# Substitutions in a nanobody against a DinB-like domain

An aspartate in a loop, flanked by a lysine and an isoleucine, marks this site on the target, a DinB-like domain-containing protein from the Bacteroidota/Chlorobiota group. The neighbouring helices mix further acidic side chains with lysines and hydrophobic residues. The binder is a 122-residue nanobody (VHH).

Target sequence: MKKISVLTLLLISIQSFSQEKNYFFEIEDFQDNYSENAVVSRFLHSVGFRYYWATEGLNENDLKYKPSDTGISTRATLEHIYTLAIIINSGIKDIKVERSESYPELSYKELRENTLKLTKESIDLILKYSEDDFNSSKVRFGDQGYDFYNLFHGPISDSLYHIGQVVSYRRSSGNPIPRGVNHFLGKKM

Starting nanobody: QVQLVESGGALVQPGGSLRLSCAASGFTVSGLMARWYRQAPGKEREWVATIMGDPRYTAYEDSVKGRFTISRDDARNTVYLQMNSLKPEDTAVYYCAKRFYDKSTGRAETSWGQGTQVTVSS

This is the structural model for those sequences.
Amino acid sequence: MKKISVLTLLLISIQSFSQEKNYFFEIEDFQDNYSENAVVSRFLHSVGFRYYWATEGLNENDLKYKPSDTGISTRATLEHIYTLAIIINSGIKDIKVERSESYPELSYKELRENTLKLTKESIDLILKYSEDDFNSSKVRFGDQGYDFYNLFHGPISDSLYHIGQVVSYRRSSGNPIPRGVNHFLGKKM
Amino acid sequence: QVQLVESGGALVQPGGSLRLSCAASGFTVSGLMARWYRQAPGKEREWVATIMGDPRYTAYEDSVKGRFTISRDDARNTVYLQMNSLKPEDTAVYYCAKRFYDKSTGRAETSWGQGTQVTVSS
């Protein structure tokens, strides 16, 4: 092995350090008070935690599974959840929602990674949200703006609904989620 | 008293650059969302850019993505809009804005600056 520079060794160390556990592997104990920020961010943590485990280890057979001839596939369900993450993130940014009908160019891994990144970003943004932000941000489809609270019973709740579908479809395609996912505690046992 | 004062607007040729400033007083910009809007003659005021409370996160209207950059200087209590590759359609009065919730009225409101004129013309 020829000389490795201090910069090269430092870069290797940074890369090794960055191989931490995924943020959604579990929900960490909450250190904040019961503020609006705390409640909303924790709810988004729950969506991310459930999504992380519902989508871990899916294979091509799982992705093609459909519950019926007229049902949508597990893959198509993941695309829908991704659009919900886009709606959530766009509402928190108070910008117009931009989304596609489908994302055939994205692999399952890219789709999963993008959904988790948007959910993490949404949590980061909510943790810094002011009272003014909560009361003035809109969910924007075209020229129509809807009050912020529509995120809760809309795309956030709808995400949980569809994540539950993925869990059920996995049982049917023979690859159920791992044992030890404790949804009440937000822990992997 | 909340005040926002825009400056830096000028007449520039297409392809030129400008940096707009929004000096805030009566509140601290650190940790708050800040927004730039613009209003072309005969048009409604439109959103241009947002910097989030976490400055790692920004958002831009499609027509300005890649050309405009919003930033915040907490020490100077100032929000900036760097505008590059300016086009005639960027001609407008540019406004910074702060949204707030008025507890006494129960309503969200917006504080606007007076605006600064940007004209892109050959």

Every structure and every effect on binding here is computed, not measured. Numbering is sequential along each chain and follows no antibody scheme.

In the starting model, that aspartate, target D94, forms salt bridges with binder R35 and R99. CDR2 lies against target K93 and the helix bearing E121, D124 and L125, while CDR3 meets target E131, D132, N135 and S136. The binder's framework residues W47 and A59 rest on target I95. Each variant is built on, and compared with, the best design so far, called the parent.

## Variant 1: G53W

G53W in CDR2 makes predicted binding much weaker. The parent's glycine only grazes target K128, and with tryptophan the nanobody has no reliable placement. A large indole probably does not fit where the loop approaches the target, though the loop may also need glycine's backbone freedom.

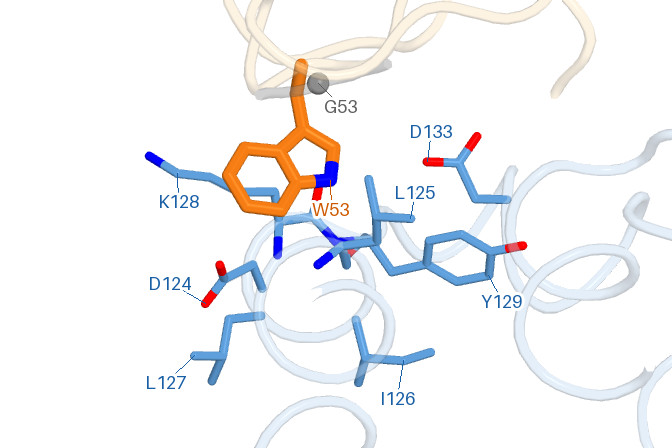
G53W laid onto the parent's pose near target D124, L125, K128, Y129 and D133, with the old side chain gray, the new one orange and target residues blue. Dashes in these pictures mark polar contacts in a single prediction; a bond that most other predictions lack is treated as absent in the text.

## Variant 2: M33Y and R35H

Predicted affinity falls sharply when CDR1 takes both M33Y and R35H. In the parent, M33 lies against target D133 and R35 pairs with target D94. The variant's complex is too uncertain to read contacts from. Histidine is shorter than arginine and mostly neutral, while tyrosine is bulkier and stiffer than methionine, so either substitution could be responsible.

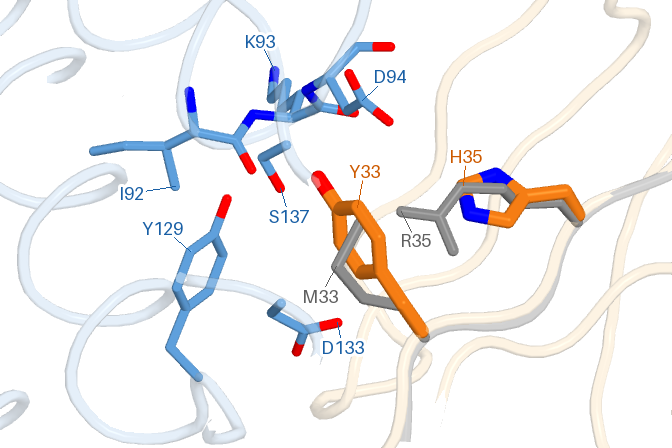
M33Y and R35H overlaid on the parent's pose, with target K93, D94, Y129 and D133.

## Variant 3: Y57R

With Y57R in CDR2, predicted binding is far weaker. The tyrosine covers target E121, D124 and L125 and hydrogen bonds to D124. Arginine might seem a good partner for the two acids, yet no dependable pose emerges. Charge apparently cannot replace a ring that lies against the helix.

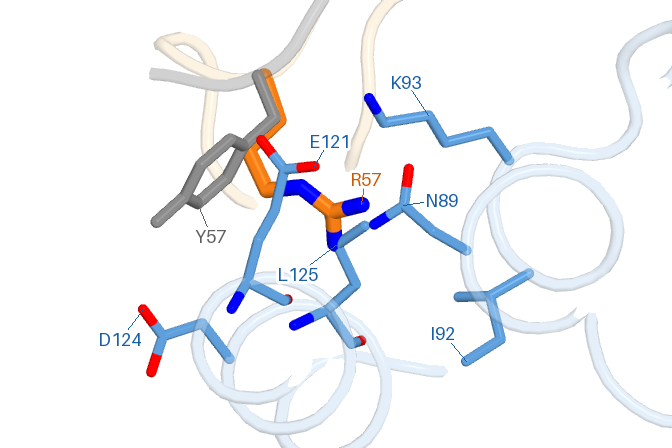
Y57R placed on the parent's pose, beside target K93, E121, D124 and L125.

## Variant 4: M33Q

M33Q in CDR1 brings a large fall in predicted affinity. The methionine rests against target D133, whereas the glutamine variant cannot be placed with confidence. The two side chains are similar in length, which suggests that methionine's nonpolar character matters even beside an acidic residue.

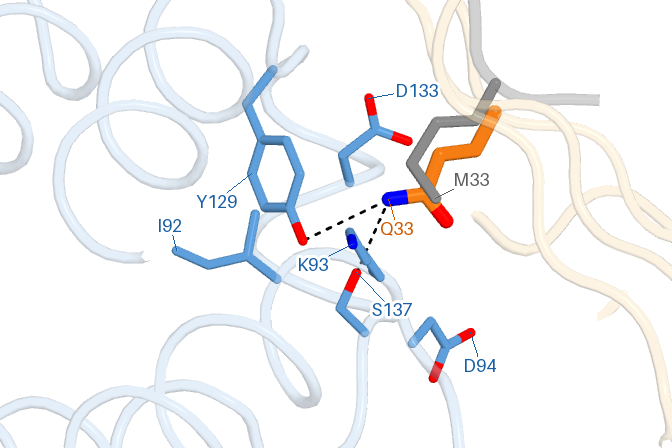
M33Q with target I92, K93, D94, Y129, D133 and S137.

## Variant 5: L32N

Predicted binding is stronger with L32N in CDR1. Leucine makes only glancing contact with target S130, while asparagine hydrogen bonds to it. A smaller, polar side chain plausibly suits this spot beside a loop serine better than a hydrophobic one with little to bury against. L32N is carried forward in the new parent.

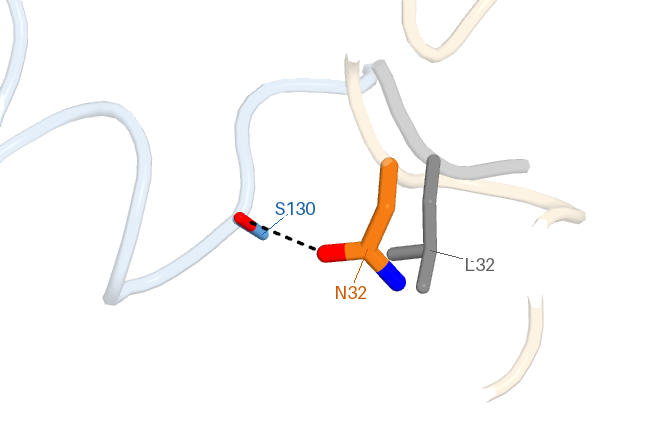
L32N beside target S130.

## Variant 6: G53H and R99N

Combining G53H in CDR2 with R99N in CDR3 makes predicted binding much weaker. Where glycine hardly reaches target K128, histidine contacts K128 and Y129 and hydrogen bonds to D133. At binder position 99, the salt bridge to target D94 becomes a neutral hydrogen bond, and the close approach to the like-charged target R140 disappears.

Elsewhere, binder N32 loses its bond to target S130, and binder D62 sits near another acid, target E98. The lost salt bridge may outweigh the histidine's new contacts, or the histidine may nudge the interface out of place. This pair does not separate the two.

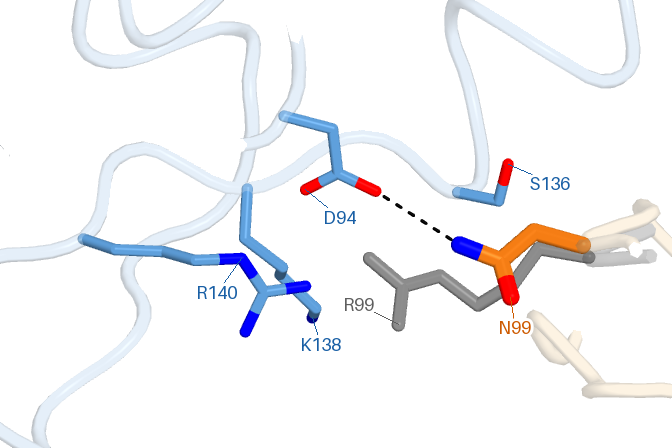
R99N with target D94, S136, K138 and R140.

## Variant 7: K98H

Predicted affinity falls steeply with K98H in CDR3. The parent's lysine forms a salt bridge with target D132, and the variant has no well-defined binding mode. Histidine probably lacks both the reach and the steady positive charge to keep that pairing.

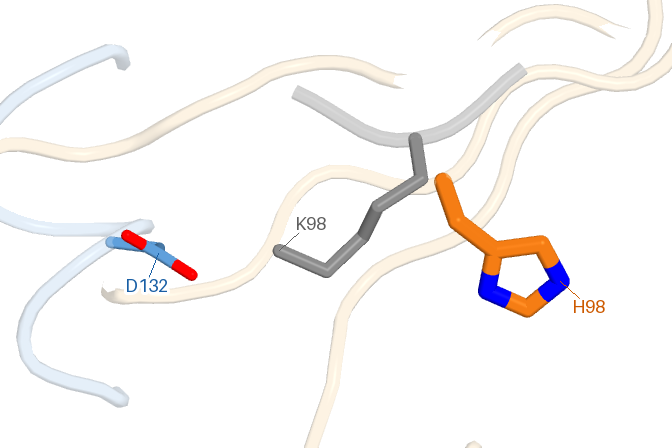
K98H superimposed on the parent's pose, next to target D132.

## Variant 8: M52L

M52L in CDR2 leaves predicted binding far weaker. Methionine lies against target K93 and L125, but the leucine variant yields no trustworthy complex. Both residues are hydrophobic, so shape is the likely difference: an unbranched, flexible chain may settle where a branched one cannot.

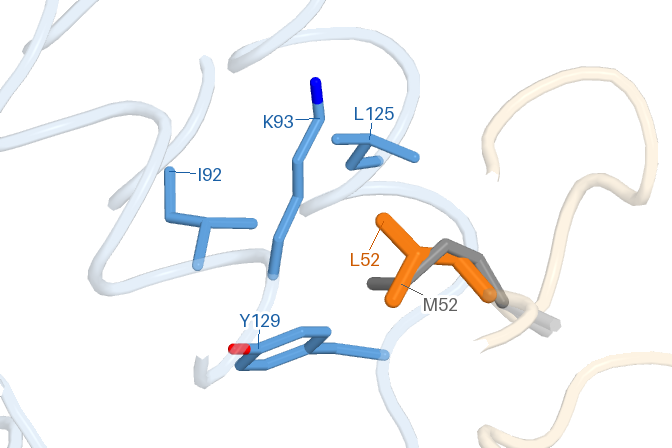
M52L among target I92, K93, L125 and Y129.

## Variant 9: A34M

With A34M in CDR1, predicted affinity rises. Neither alanine nor methionine makes a lasting contact with the target, but the neighbouring binder residue M33 gains one with target K93. The effect seems indirect, perhaps because the larger side chain fills space within the nanobody and adjusts how CDR1 sits. A34M joins L32N in the parent.

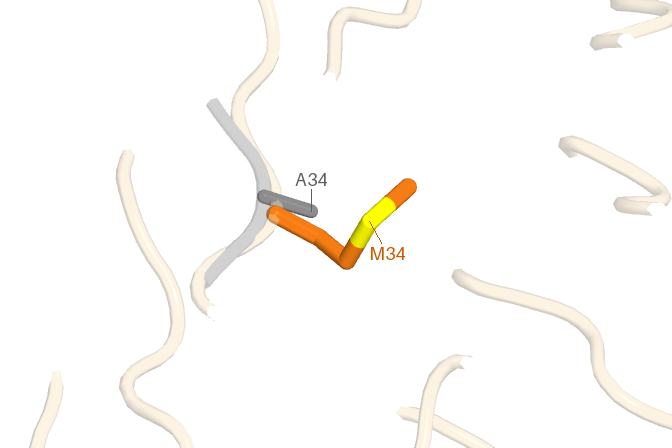
A34M, with no target residue close enough to be drawn.

## Variant 10: M52I

Predicted binding becomes much weaker with M52I. The parent's methionine contacts target K93 and L125, while isoleucine leaves the nanobody's position unresolved. Isoleucine branches even closer to the backbone than leucine, so the result fits the idea that this CDR2 position needs a slender chain.

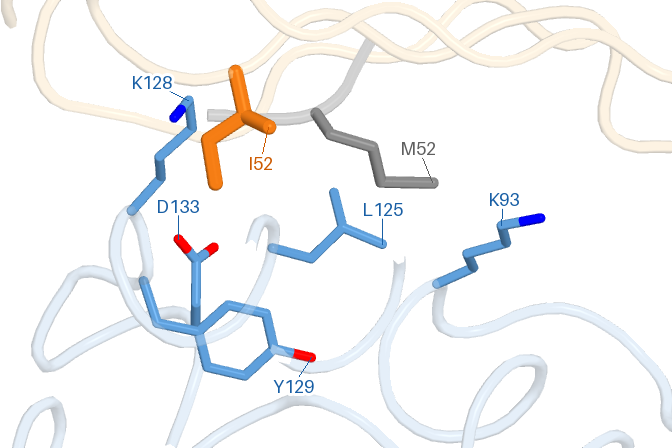
M52I with target K93, L125, K128, Y129 and D133.

## Variant 11: D54R

D54R in CDR2 causes a steep fall in predicted affinity. The aspartate sits against target K128, and the arginine variant finds no convincing pose. Reversing the charge would put a long cation beside that lysine, which is a likely cause. A site rich in acids can still have locally positive spots.

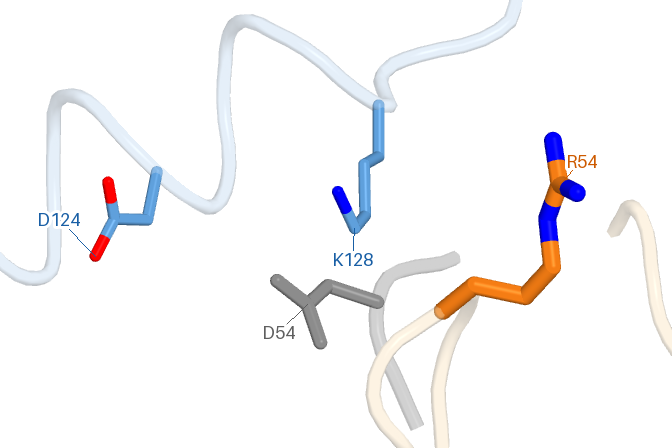
D54R near target D124 and K128.

## Variant 12: Y57M

The Y57M variant is predicted to bind far more weakly than the parent. Tyrosine's contacts with target E121, D124 and L125 give way to an uncertain complex. Methionine offers hydrophobic surface but has neither a flat ring nor a hydroxyl for D124. Taken with Y57R, this suggests that a flexible chain, charged or not, is a poor substitute here.

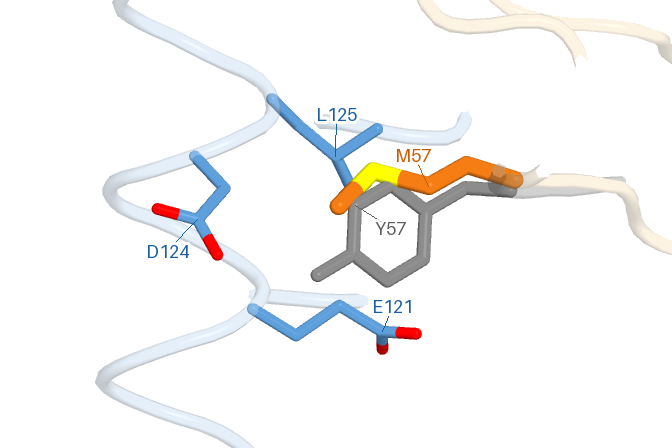
Y57M beside target E121, D124 and L125.

## Variant 13: R99K and F100K

Together, R99K and F100K in CDR3 make predicted binding stronger. K99 keeps the salt bridge to target D94 and stays near the positive target R140. It rests against target S136, where arginine hydrogen bonds to the backbone. At position 100, phenylalanine lies against target D132, which lysine only brushes.

These contacts do not explain the gain. Extra positive charge near an acidic stretch may help, but neither substitution is tested alone. Both are carried forward.

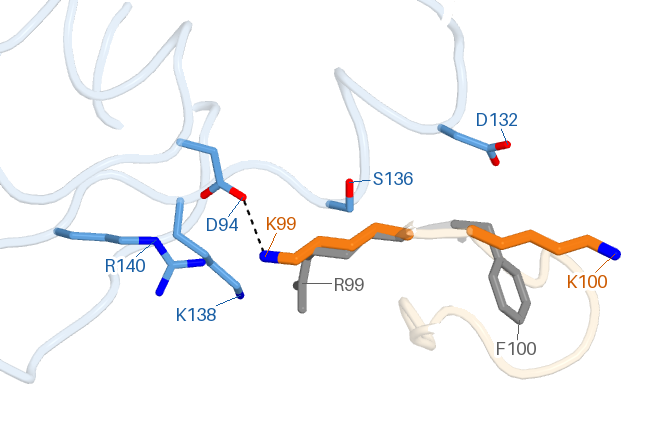
R99K and F100K with target D94, D132, S136, K138 and R140.

## Variant 14: R35E

Predicted affinity falls a long way with R35E in CDR1. The salt bridge to target D94 is replaced by two carboxylates close together. Binder M33 gains contact with D94 and binder K100 with target D132, but these evidently do not compensate. Turning attraction into repulsion is the simplest reading.

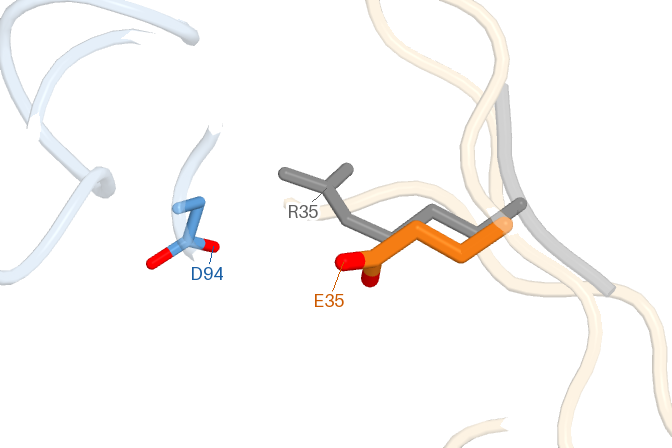
R35E next to target D94.

## Variant 15: M52D and Y57G

The CDR2 pair M52D and Y57G gives much weaker predicted binding. In the parent, both residues touch target L125, with M52 also reaching K93 and Y57 reaching E121 and D124. No reliable arrangement is found for the variant. Aspartate puts a charge beside a hydrophobic residue and glycine removes the ring entirely, so either could account for the loss.

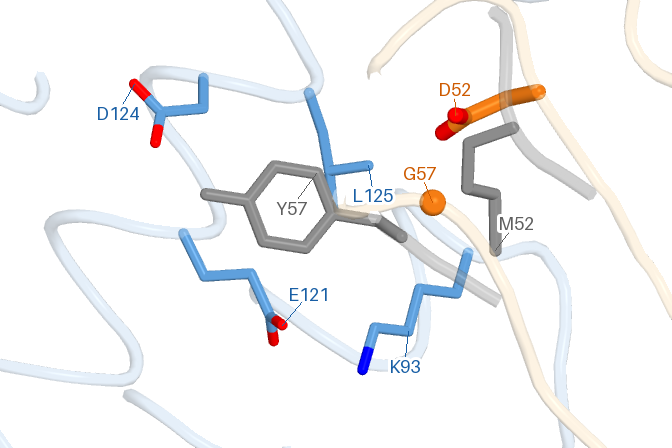
M52D and Y57G laid onto the parent's pose, with target K93, E121, D124 and L125.

## Variant 16: N32S

N32S in CDR1 leaves predicted affinity essentially unchanged, and the parent keeps N32. Serine loses the hydrogen bond to target S130 and makes no persistent contact of its own, while binder M33 loses contact with target Y129. The hydrogen bond therefore seems to be worth little. The earlier gain from L32N may owe more to replacing leucine with something small and polar.

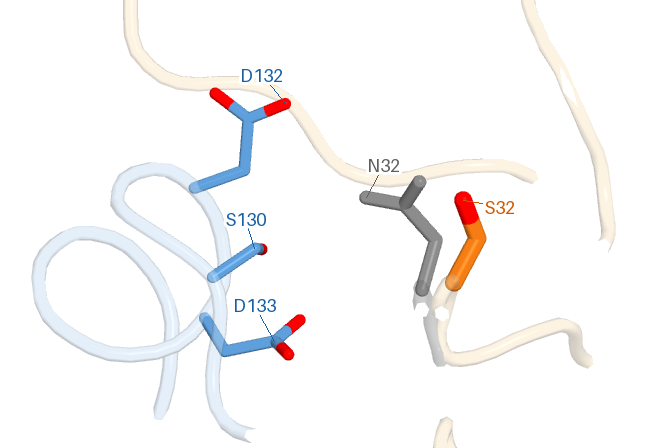
N32S near target S130, D132 and D133.

## Variant 17: K99V

With K99V in CDR3, predicted binding is far weaker. Lysine pairs with target D94 and lies against S136, whereas valine only skims target D132 and S136, and the nanobody shifts on the site. Removing the positive charge near target R140 apparently does not repay the lost salt bridge. The variant containing R99N is consistent with this.

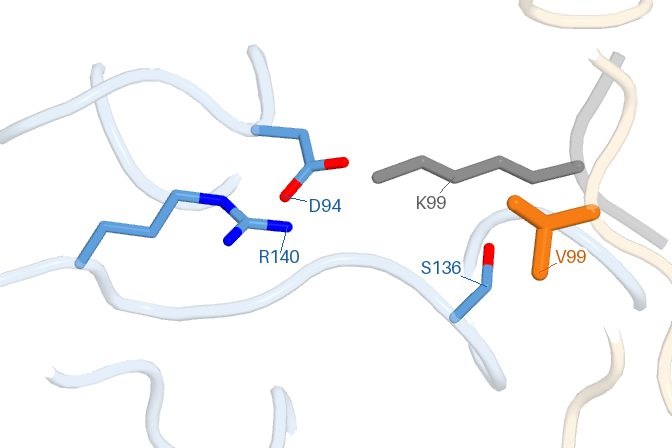
K99V with target D94, S136 and R140.

## Variant 18: M52I

M52I, now made on the parent carrying K99 and K100, again lowers predicted affinity sharply. Methionine still contacts target K93 and L125 in this parent, and the isoleucine variant again has no credible pose. The CDR3 substitutions do not appear to relax the shape requirement in CDR2.

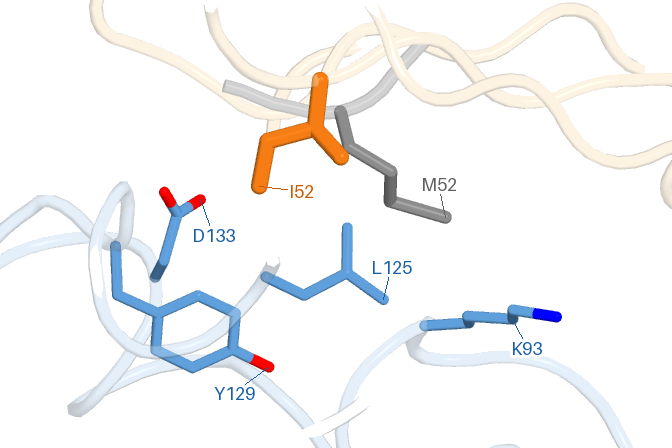
M52I beside target K93, L125, Y129 and D133.

## The final design

The best design of the series is variant 13, which carries L32N, A34M, R99K and F100K. Its predicted binding is much stronger than that of the starting nanobody, and its interface is modelled with confidence.

Final sequence: QVQLVESGGALVQPGGSLRLSCAASGFTVSGNMMRWYRQAPGKEREWVATIMGDPRYTAYEDSVKGRFTISRDDARNTVYLQMNSLKPEDTAVYYCAKKKYDKSTGRAETSWGQGTQVTVSS

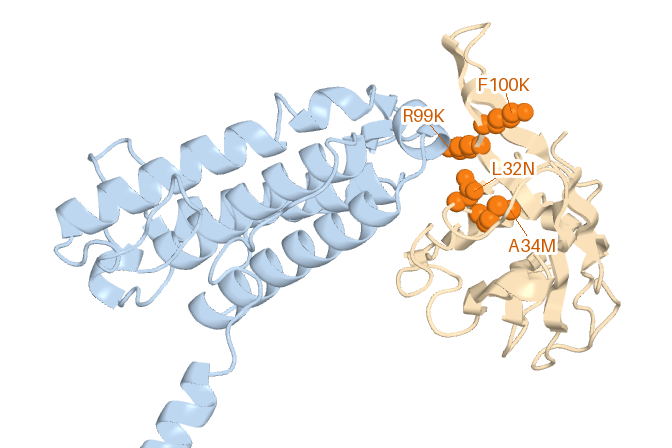
The whole final complex, with the target pale blue, the binder pale orange and the side chains that differ from the start as orange spheres.

## What this target wants from a binder

The predictions favor long, positive side chains placed against particular target acids: binder R35 and K99 at D94, and K98 at D132. Binder R56 and K103 add salt bridges to target D124 and E131, though no variant tests them. The same holds for the framework contacts with target I95.

Alongside these charges, the models favor closely fitted shapes. Binder M33 lies against target K93, Y129 and D133, and the unbranched M52 against K93 and L125. Y57 supplies a ring and a hydrogen bond on the helix around target D124. A small polar residue, asparagine or serine, suits binder position 32, and methionine at 34 seems to help indirectly. Lysine at 100 is favored only as part of the pair with R99K.

The changes to avoid, as predicted, are removing the positive charge at binder positions 35, 98 or 99, putting arginine at 54 beside target K128, and adding bulk at G53. Branched residues at 52, glutamine at 33 and flexible chains in place of Y57 also fare poorly. Positive charge appears useful where it meets an acid and leaves this close fit intact.